# Tuning a minibinder against a cyanobacterial G domain protein

The starting design was a helical minibinder of 94 residues, and its target was a G domain-containing protein from Cyanophyceae. All structures and binding effects described here were computed, not measured.

Target sequence: MIQSSLPTLASFGQTGTGKTSLSNTLFGLNWCTDYAVACTQVVTRHEGKILSEINKGEDWTWQLCDTPGVGESEYADEEHFAQVYETFHSADVILWVIQADTRAFAEDQKALLKLTENGKNRPQAHYVIALNQIDRVYPENWDFVKNCPSSEQSSFIPEKINIVYERFSPYIPIRKTNIVPCSVLLSYGLENLVNVINEFEPKGVSCNEFI

Starting binder sequence: MSDSEKYSKLSEVVSDFQASVILKNDFSKEEQYKVASAKAKVFTNLRFRLVESDDPEAVVAEMVEFLKEKGLDKVFSEEDLEELADKQLEVLNQ

A model of the two together, with the target as the first chain:
């Protein structure tokens, strides 16, 4: 039996989007999320499985890579950026984490221009966007009993997805169905996020099959 | 019972507890966020430790201190936390 290397799940996003909290929640980790001292670490790695309470699909063992927040000084430093670049181009799944209640995408777009060499080198990864903190979408009246968006919030979520699609689709081959509303804080939408993550095509089995 | 089944049942216990506490109390929005945060920051981590521990009663006994460390203890009565603890231990004894 030929066995490929472990699939890589690499997470990206601005500081404050809950990127590291999402990793902690999915994998049962305790990585620091309020580290106050100057962080010089470029990429943090962990080998593990997504917790079975969240993952109802294939039980992959992942190489999890958590990258520094986009727009941090590590993206300007040549040695640190080289590690982020290698992570982006070697990942099986690129998980980009954004805040649902922000319109500030310039740092993400700038990072994507550098990572894709102005669009000339886009990896063949499975692209997923976690639209985190969905509970903060206007009018912020989450249904805590059902743990789901209110009817008012639900009416705005498709528009948020469309905006994110428009902001990211010039840079990566993202699909609207791969932009997943979730809340790490409220444990909402994480099973669906993992279902979308699991739609990746494993490396080492490459076949141009016709139907 | 497998560890996977224990994790799943503990998750159900915590989710039912959250819903019950919110339904029976007249909580502000801020207080409801604190209940949900306790699940995400304390009860989820406790679940891992409960299944892995040789002494789950000791793990449960630490729950109040973990809530205090996160500033999340005041939305729960002592009776509610005792009931949660009993239900968690009941899962592990099956």
């Amino acid at each position: 039996m030929i066995q490929s290397s472990l699939p890589t799940l690499a997470s990206f996003g601005q500081t404050g989007t809950g990127k590291t909290s999402l990793s902690n929640t999915l994998f049962g980790l305790n990585w620091c999320t309020d580290y106050a001292v100057a962080c010089t670490q470029v990429v943090t790695r962990h080998e593990g499985k997504i917790l079975s309470e969240i993952n109802k699909g294939e039980d992959w063992t992942w190489q999890l890579c958590d990258t520094p927040g986009v727009g941090e000084s590590e993206y300007a430093d040549e040695e640190h950026f080289a590690q982020v670049y290698e992570t982006f181009h070697s990942a099986d799944v690129i998980l980009w984490v954004i805040q649902a209640d922000t319109r500030a995408f310039a740092e993400d777009q700038k990072a994507l221009l550098k990572l894709t060499e102005n669009g000339k080198n886009r990896p063949q990864a499975h692209y997923v966007i976690a639209l985190n903190q969905i509970d903060r979408v206007y009018p912020e009246n989450w249904d805590f009993v059902k743990n789901c968006p209110s009817s008012e919030q639900s009416s705005f979520i498709p528009e948020k997805i469309n905006i994110v699609y428009e902001r990211f689709s010039p840079y990566i081959p993202i699909r609207k169905t791969n932009i997943v509303p979730c809340s790490v804080l409220l444990s909402y939408g994480l099973e669906n996020l993992v279902n979308v993550i699991n739609e990746f095509e494993p490396k080492g089995v490459s076949c141009n099959e016709f139907i | 019972m497998s560890d996977s089944e224990k994790y799943s049942k503990l998750s159900e216990v915590v989710s039912d507890f959250q819903a019950s506490v919110i339904l029976k109390n007249d909580f502000s929005k801020e207080e409801q966020y604190k209940v949900a945060s306790a699940k995400a920051k304390v009860f989820t981590n406790l679940r891992f430790r409960l299944v892995e521990s040789d002494d789950p009663e000791a793990v449960v006994a630490e729950m109040v201190e973990f809530l205090k460390e996160k500033g999340l203890d005041k939305v729960f009565s002592e009776e509610d936390l005792e009931e949660l603890a009993d239900k968690q231990l009941e899962v592990l004894n099956q």

The binder rested its first two helices against a site made mostly of target loops. From helix 1, I22 packed on the target's F144 and V145, and L23 on V145. From helix 2, Q32 and A36 also lay against F144, while K29 hydrogen-bonded to the backbone of the target's E140. The binder's Y33 hydrogen-bonded to D135 and packed against D135, F144, L185 and L186.

Each variant was built on and compared with the baseline, the best design up to that point. Changed positions always belong to the binder.

## 1. Positions 22 and 33

Changing I to V at position 22 and Y to R at position 33 weakened predicted binding. The variant could not be placed reliably on the target, so its contacts were unknown. Valine offered less carbon to F144 and V145, and arginine put a charge where a ring had met hydrophobic side chains. Either could have been responsible.

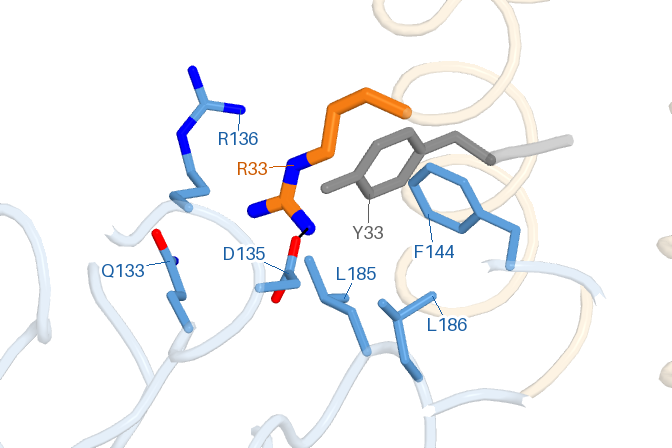
Y to R at position 33 near target D135, R136, F144, L185 and L186, with the old side chain gray, the new one orange and target residues blue. In every panel, a dashed line is a polar contact in that particular model; the description keeps to bonds found in a majority of the models.

## 2. Positions 32 and 33

Q to M at position 32, with Y to R at position 33, was disfavored by the calculation. Again no dependable pose emerged. Methionine might seem a reasonable neighbor for the target's F144, but any benefit could not be separated from the loss of the tyrosine.

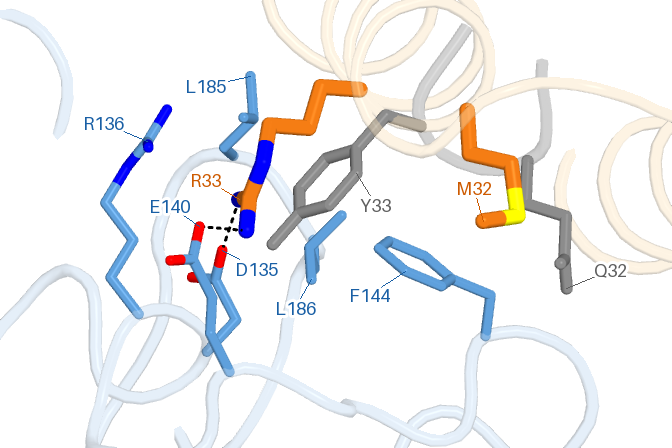
Y to R at position 33 and Q to M at position 32, with target D135, R136, E140, F144, L185 and L186.

## 3. Positions 33 and 40

With Y to Q at position 33 and A to F at position 40, predicted affinity fell. The binding geometry was uncertain. Glutamine can form hydrogen bonds but lacks tyrosine's broad packing face. A40 had only grazed the target's V184, L185 and S187, and whether phenylalanine fitted there remained open.

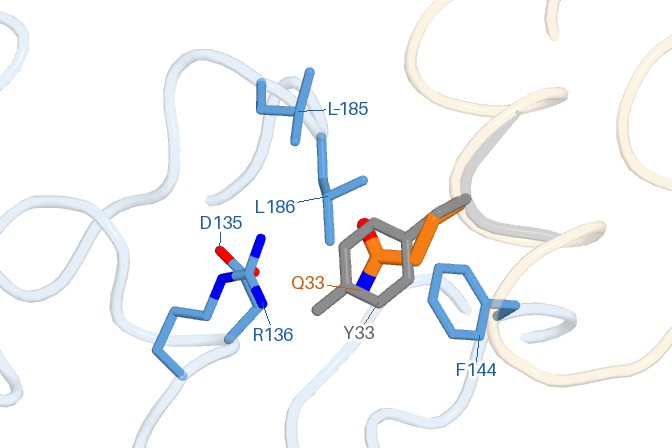
Y to Q at position 33, overlaid on the earlier design's pose, with target D135, R136, F144, L185 and L186.

## 4. Positions 32 and 33

Q to Y at position 32 and Y to V at position 33 were together expected to hurt badly. No trustworthy complex was obtained. Valine is short and cannot hydrogen-bond to the target's D135 through its side chain, and a ring placed next door evidently did not make up for it.

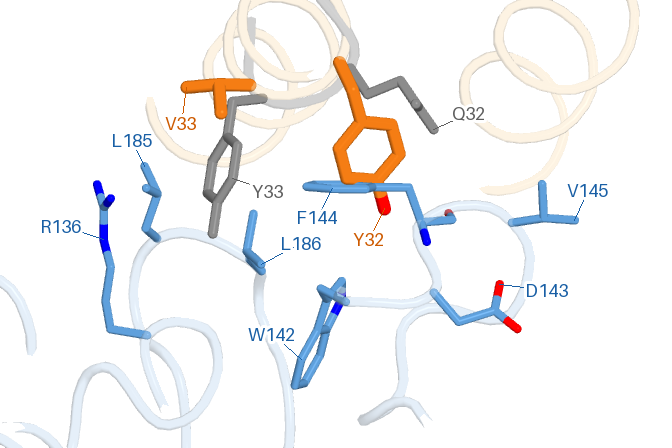
Y to V at position 33 and Q to Y at position 32, overlaid on the earlier design's pose, with target R136, F144, V145, L185 and L186.

## 5. Position 4

S to H at position 4 was predicted to be harmless but no real help. Serine, early in helix 1, had no consistent target contact, and histidine merely brushed the target's S52 and K56. The starting design remained the baseline.

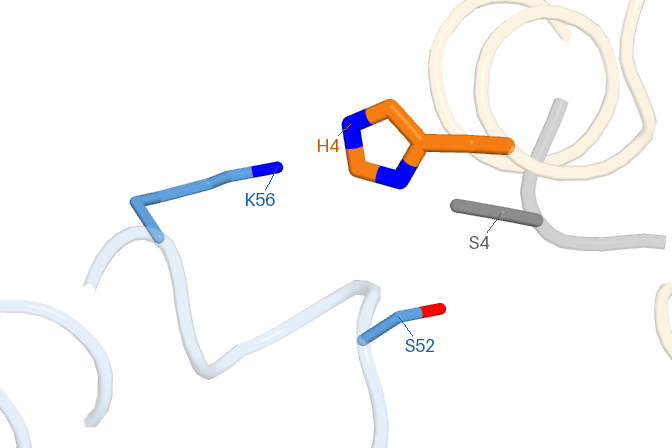
S to H at position 4, with target S52 and K56.

## 6. Position 22

Predicted binding was weaker after I to W at position 22. Isoleucine had packed on the target's F144 and V145, whereas the tryptophan variant had no reliable pose. Together with the valine variant, this suggested that isoleucine's size and shape suited the spot better than hydrophobic bulk alone.

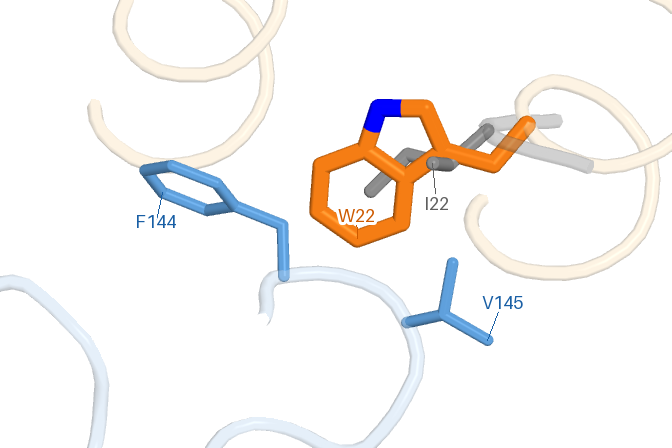
I to W at position 22, with target F144 and V145.

## 7. Position 3

D to E at position 3 raised predicted affinity sharply, and the variant became the baseline. Neither residue touched the target consistently, although the binder's S37 now packed on the target's L185. Glutamate generally suits helices better than aspartate, which may have steadied helix 1, but the contacts did not explain so large a gain.

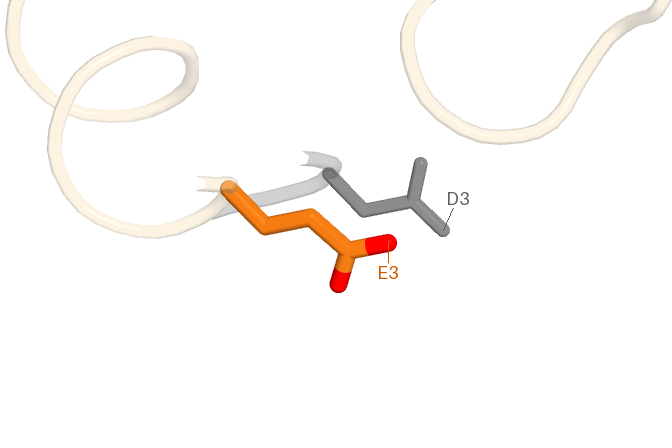
D to E at position 3, with no target residue near enough to show.

## 8. Positions 17 and 46

The calculation favored F to I at position 17 combined with L to F at position 46, and both were carried forward. Neither position made steady contact with the target before or after. Elsewhere, the binder's I22 regained packing on V145 and its R47 picked up L51, while S37 lost L185. The pair may have adjusted how helices 1 and 2 sat together.

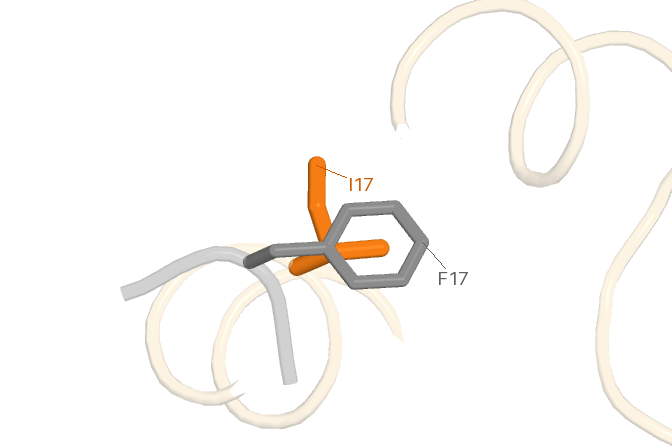
F to I at position 17, with no target residue within drawing range.

## 9. Positions 8 and 33

S to N at position 8 and Y to W at position 33 made predicted binding much weaker. In the baseline, S8 hydrogen-bonded to the target's K56, and Y33 kept its original partners. The variant gave no convincing pose. Tryptophan is aromatic but larger and lacks the hydroxyl, so it may have fitted poorly, though asparagine could share the blame.

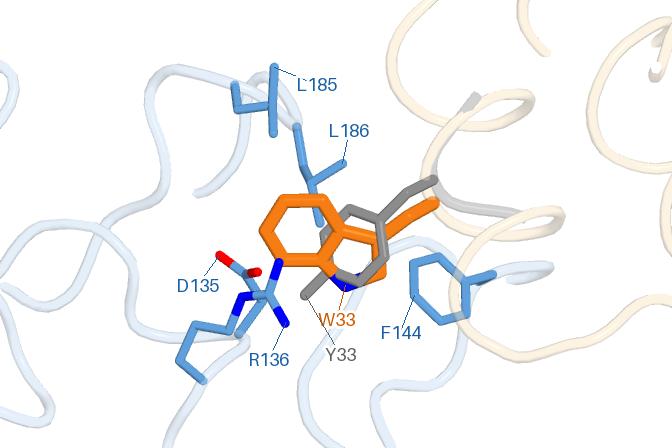
Y to W at position 33, with target D135, R136, F144, L185 and L186.

## 10. Positions 29 and 47

K to A at position 29, alongside R to K at position 47, was predicted to be very harmful. K29 had formed a backbone hydrogen bond and a salt bridge with the target's E140, but alanine only skimmed F144. Lysine at 47 preserved arginine's packing and salt bridge with the target's E53, yet no longer lay against L51. Either loss could have mattered.

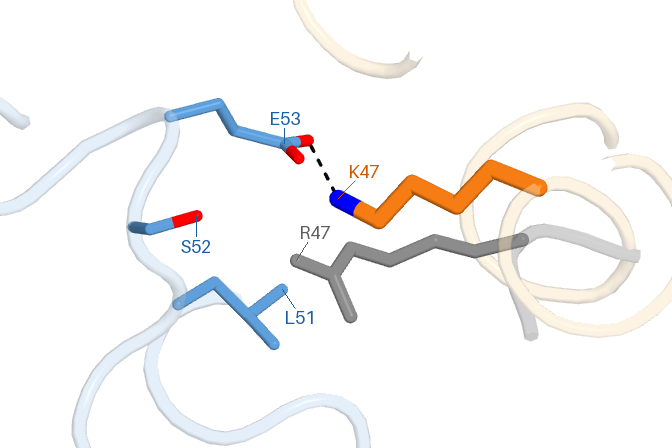
R to K at position 47, with target L51, S52 and E53.

## 11. Positions 7, 23, 39 and 47

Predicted affinity fell steeply with Y to N at position 7, L to M at position 23, K to E at position 39 and R to L at position 47. The new pose was unreliable. Previously, Y7 and R47 had both packed on the target's E53, L23 had lain on V145, and K39 had just reached S187. Removing both the ring and the positive charge beside E53 was one plausible cause.

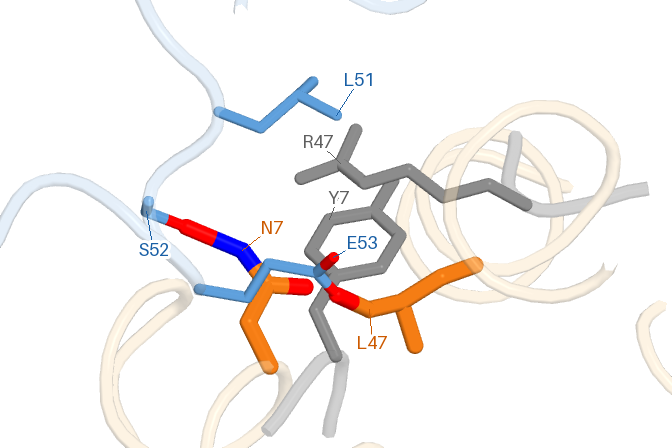
R to L at position 47 and Y to N at position 7, with target L51, S52 and E53.

## 12. Positions 36 and 47

A to I at position 36 with R to S at position 47 was expected to hurt. Isoleucine kept alanine's contact with the target's F144 and added L186, but serine lost the salt bridge and L51 packing, scarcely reaching E53. The binder shifted, bringing its S11 onto E53, K29 onto F144 and S37 onto L185. This extra packing apparently did not compensate.

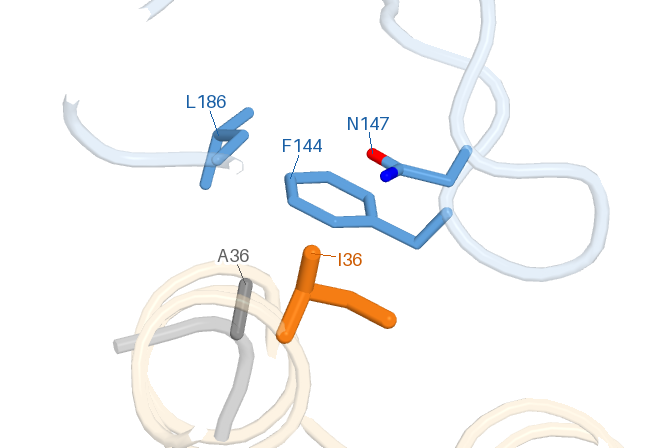
A to I at position 36, with target F144, N147 and L186.

## 13. Positions 14, 23, 41 and 88

Predicted binding was stronger with V to L at position 14, L to E at position 23, K to A at position 41 and Q to M at position 88. All four entered the baseline. Only position 23 steadily touched the target, and glutamate packed on V145 as leucine had, presumably through its carbon stem. The binder's F43 also gained packing on the target's E53. No single change could be credited.

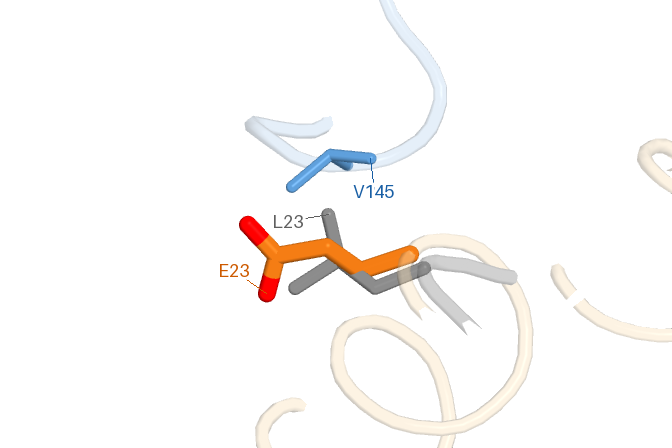
L to E at position 23, with target V145.

## 14. Positions 44 and 75

T to S at position 44 plus V to E at position 75 was predicted to be helpful, and the pair was kept. In helix 2, serine lightly touched the target's N30, where threonine had made no lasting contact. Position 75, in a loop, made no steady contact either way. These small differences left the gain unexplained.

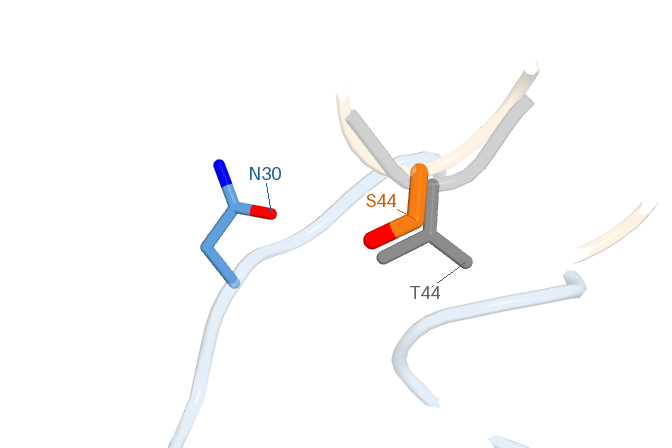
T to S at position 44, with target N30.

## 15. Positions 33 and 47

Y to R at position 33 with R to F at position 47 was strongly disfavored by the calculation. R33 formed salt bridges with the target's D135 and E140 and packed on R136, F144 and L185. However, it lost L186 and set its positive charge close to that of R136. F47 kept L51 but gave up E53. The binder's S8 also lost its hydrogen bond to K56, and K29 its salt bridge to E140. The new charge pairs seemed a poor trade for those losses.

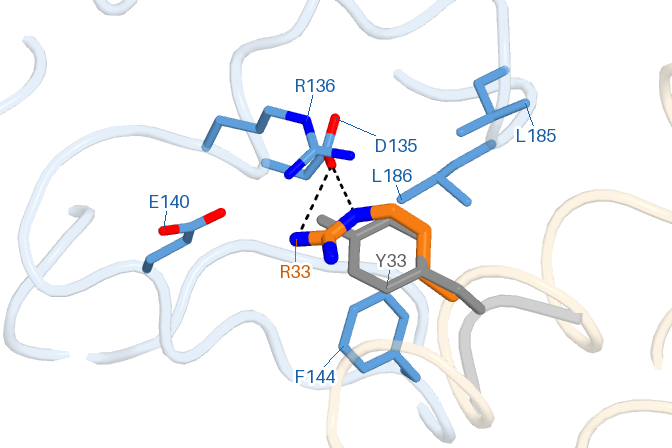
Y to R at position 33, with target D135, R136, E140, F144, L185 and L186.

## 16. Position 23

E to R at position 23 left predicted affinity about the same, so glutamate stayed. Both residues packed on the target's V145, suggesting that the carbon stem mattered more than the charge at its tip.

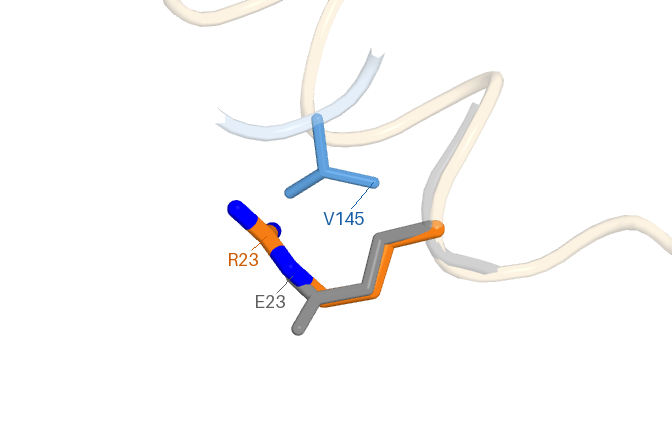
E to R at position 23, with target V145.

## What the predictions favored

The best design was variant 14, which combined the changes from variants 7, 8, 13 and 14. Its predicted binding was far stronger than the starting design's, and its interface was modelled with confidence.

Final binder sequence: MSESEKYSKLSEVLSDIQASVIEKNDFSKEEQYKVASAKAAVFSNFRFRLVESDDPEAVVAEMVEFLKEKGLDKEFSEEDLEELADKMLEVLNQ

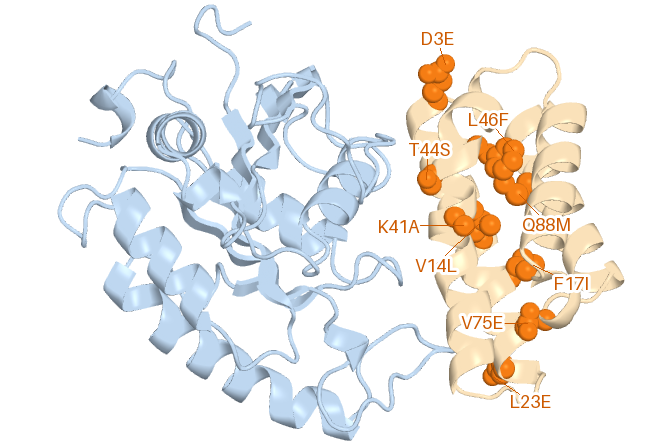
The final complex, with the target pale blue, the binder pale orange and side chains that differ from the start as orange spheres.

The predicted gains came mostly from changes outside the direct contacts, with the main interface residues left intact. Around the target's F144 and V145, the predictions favored a medium-sized hydrophobic residue at binder position 22, with Q32 and A36 alongside and S37 against L185. Position 23 accepted long side chains of either charge.

At position 33 they favored tyrosine, which could both hydrogen-bond to D135 and pack on F144, L185 and L186. Near the target's acidic residues they favored K29 for E140 and R47 for E53. Arginine there also covered L51, while the binder's Y7 and F43 packed on E53 and its S8 hydrogen-bonded to K56.

The predictions argued against tryptophan at position 22, and against replacing Y33, K29 or R47, although those three were only ever changed together with other residues.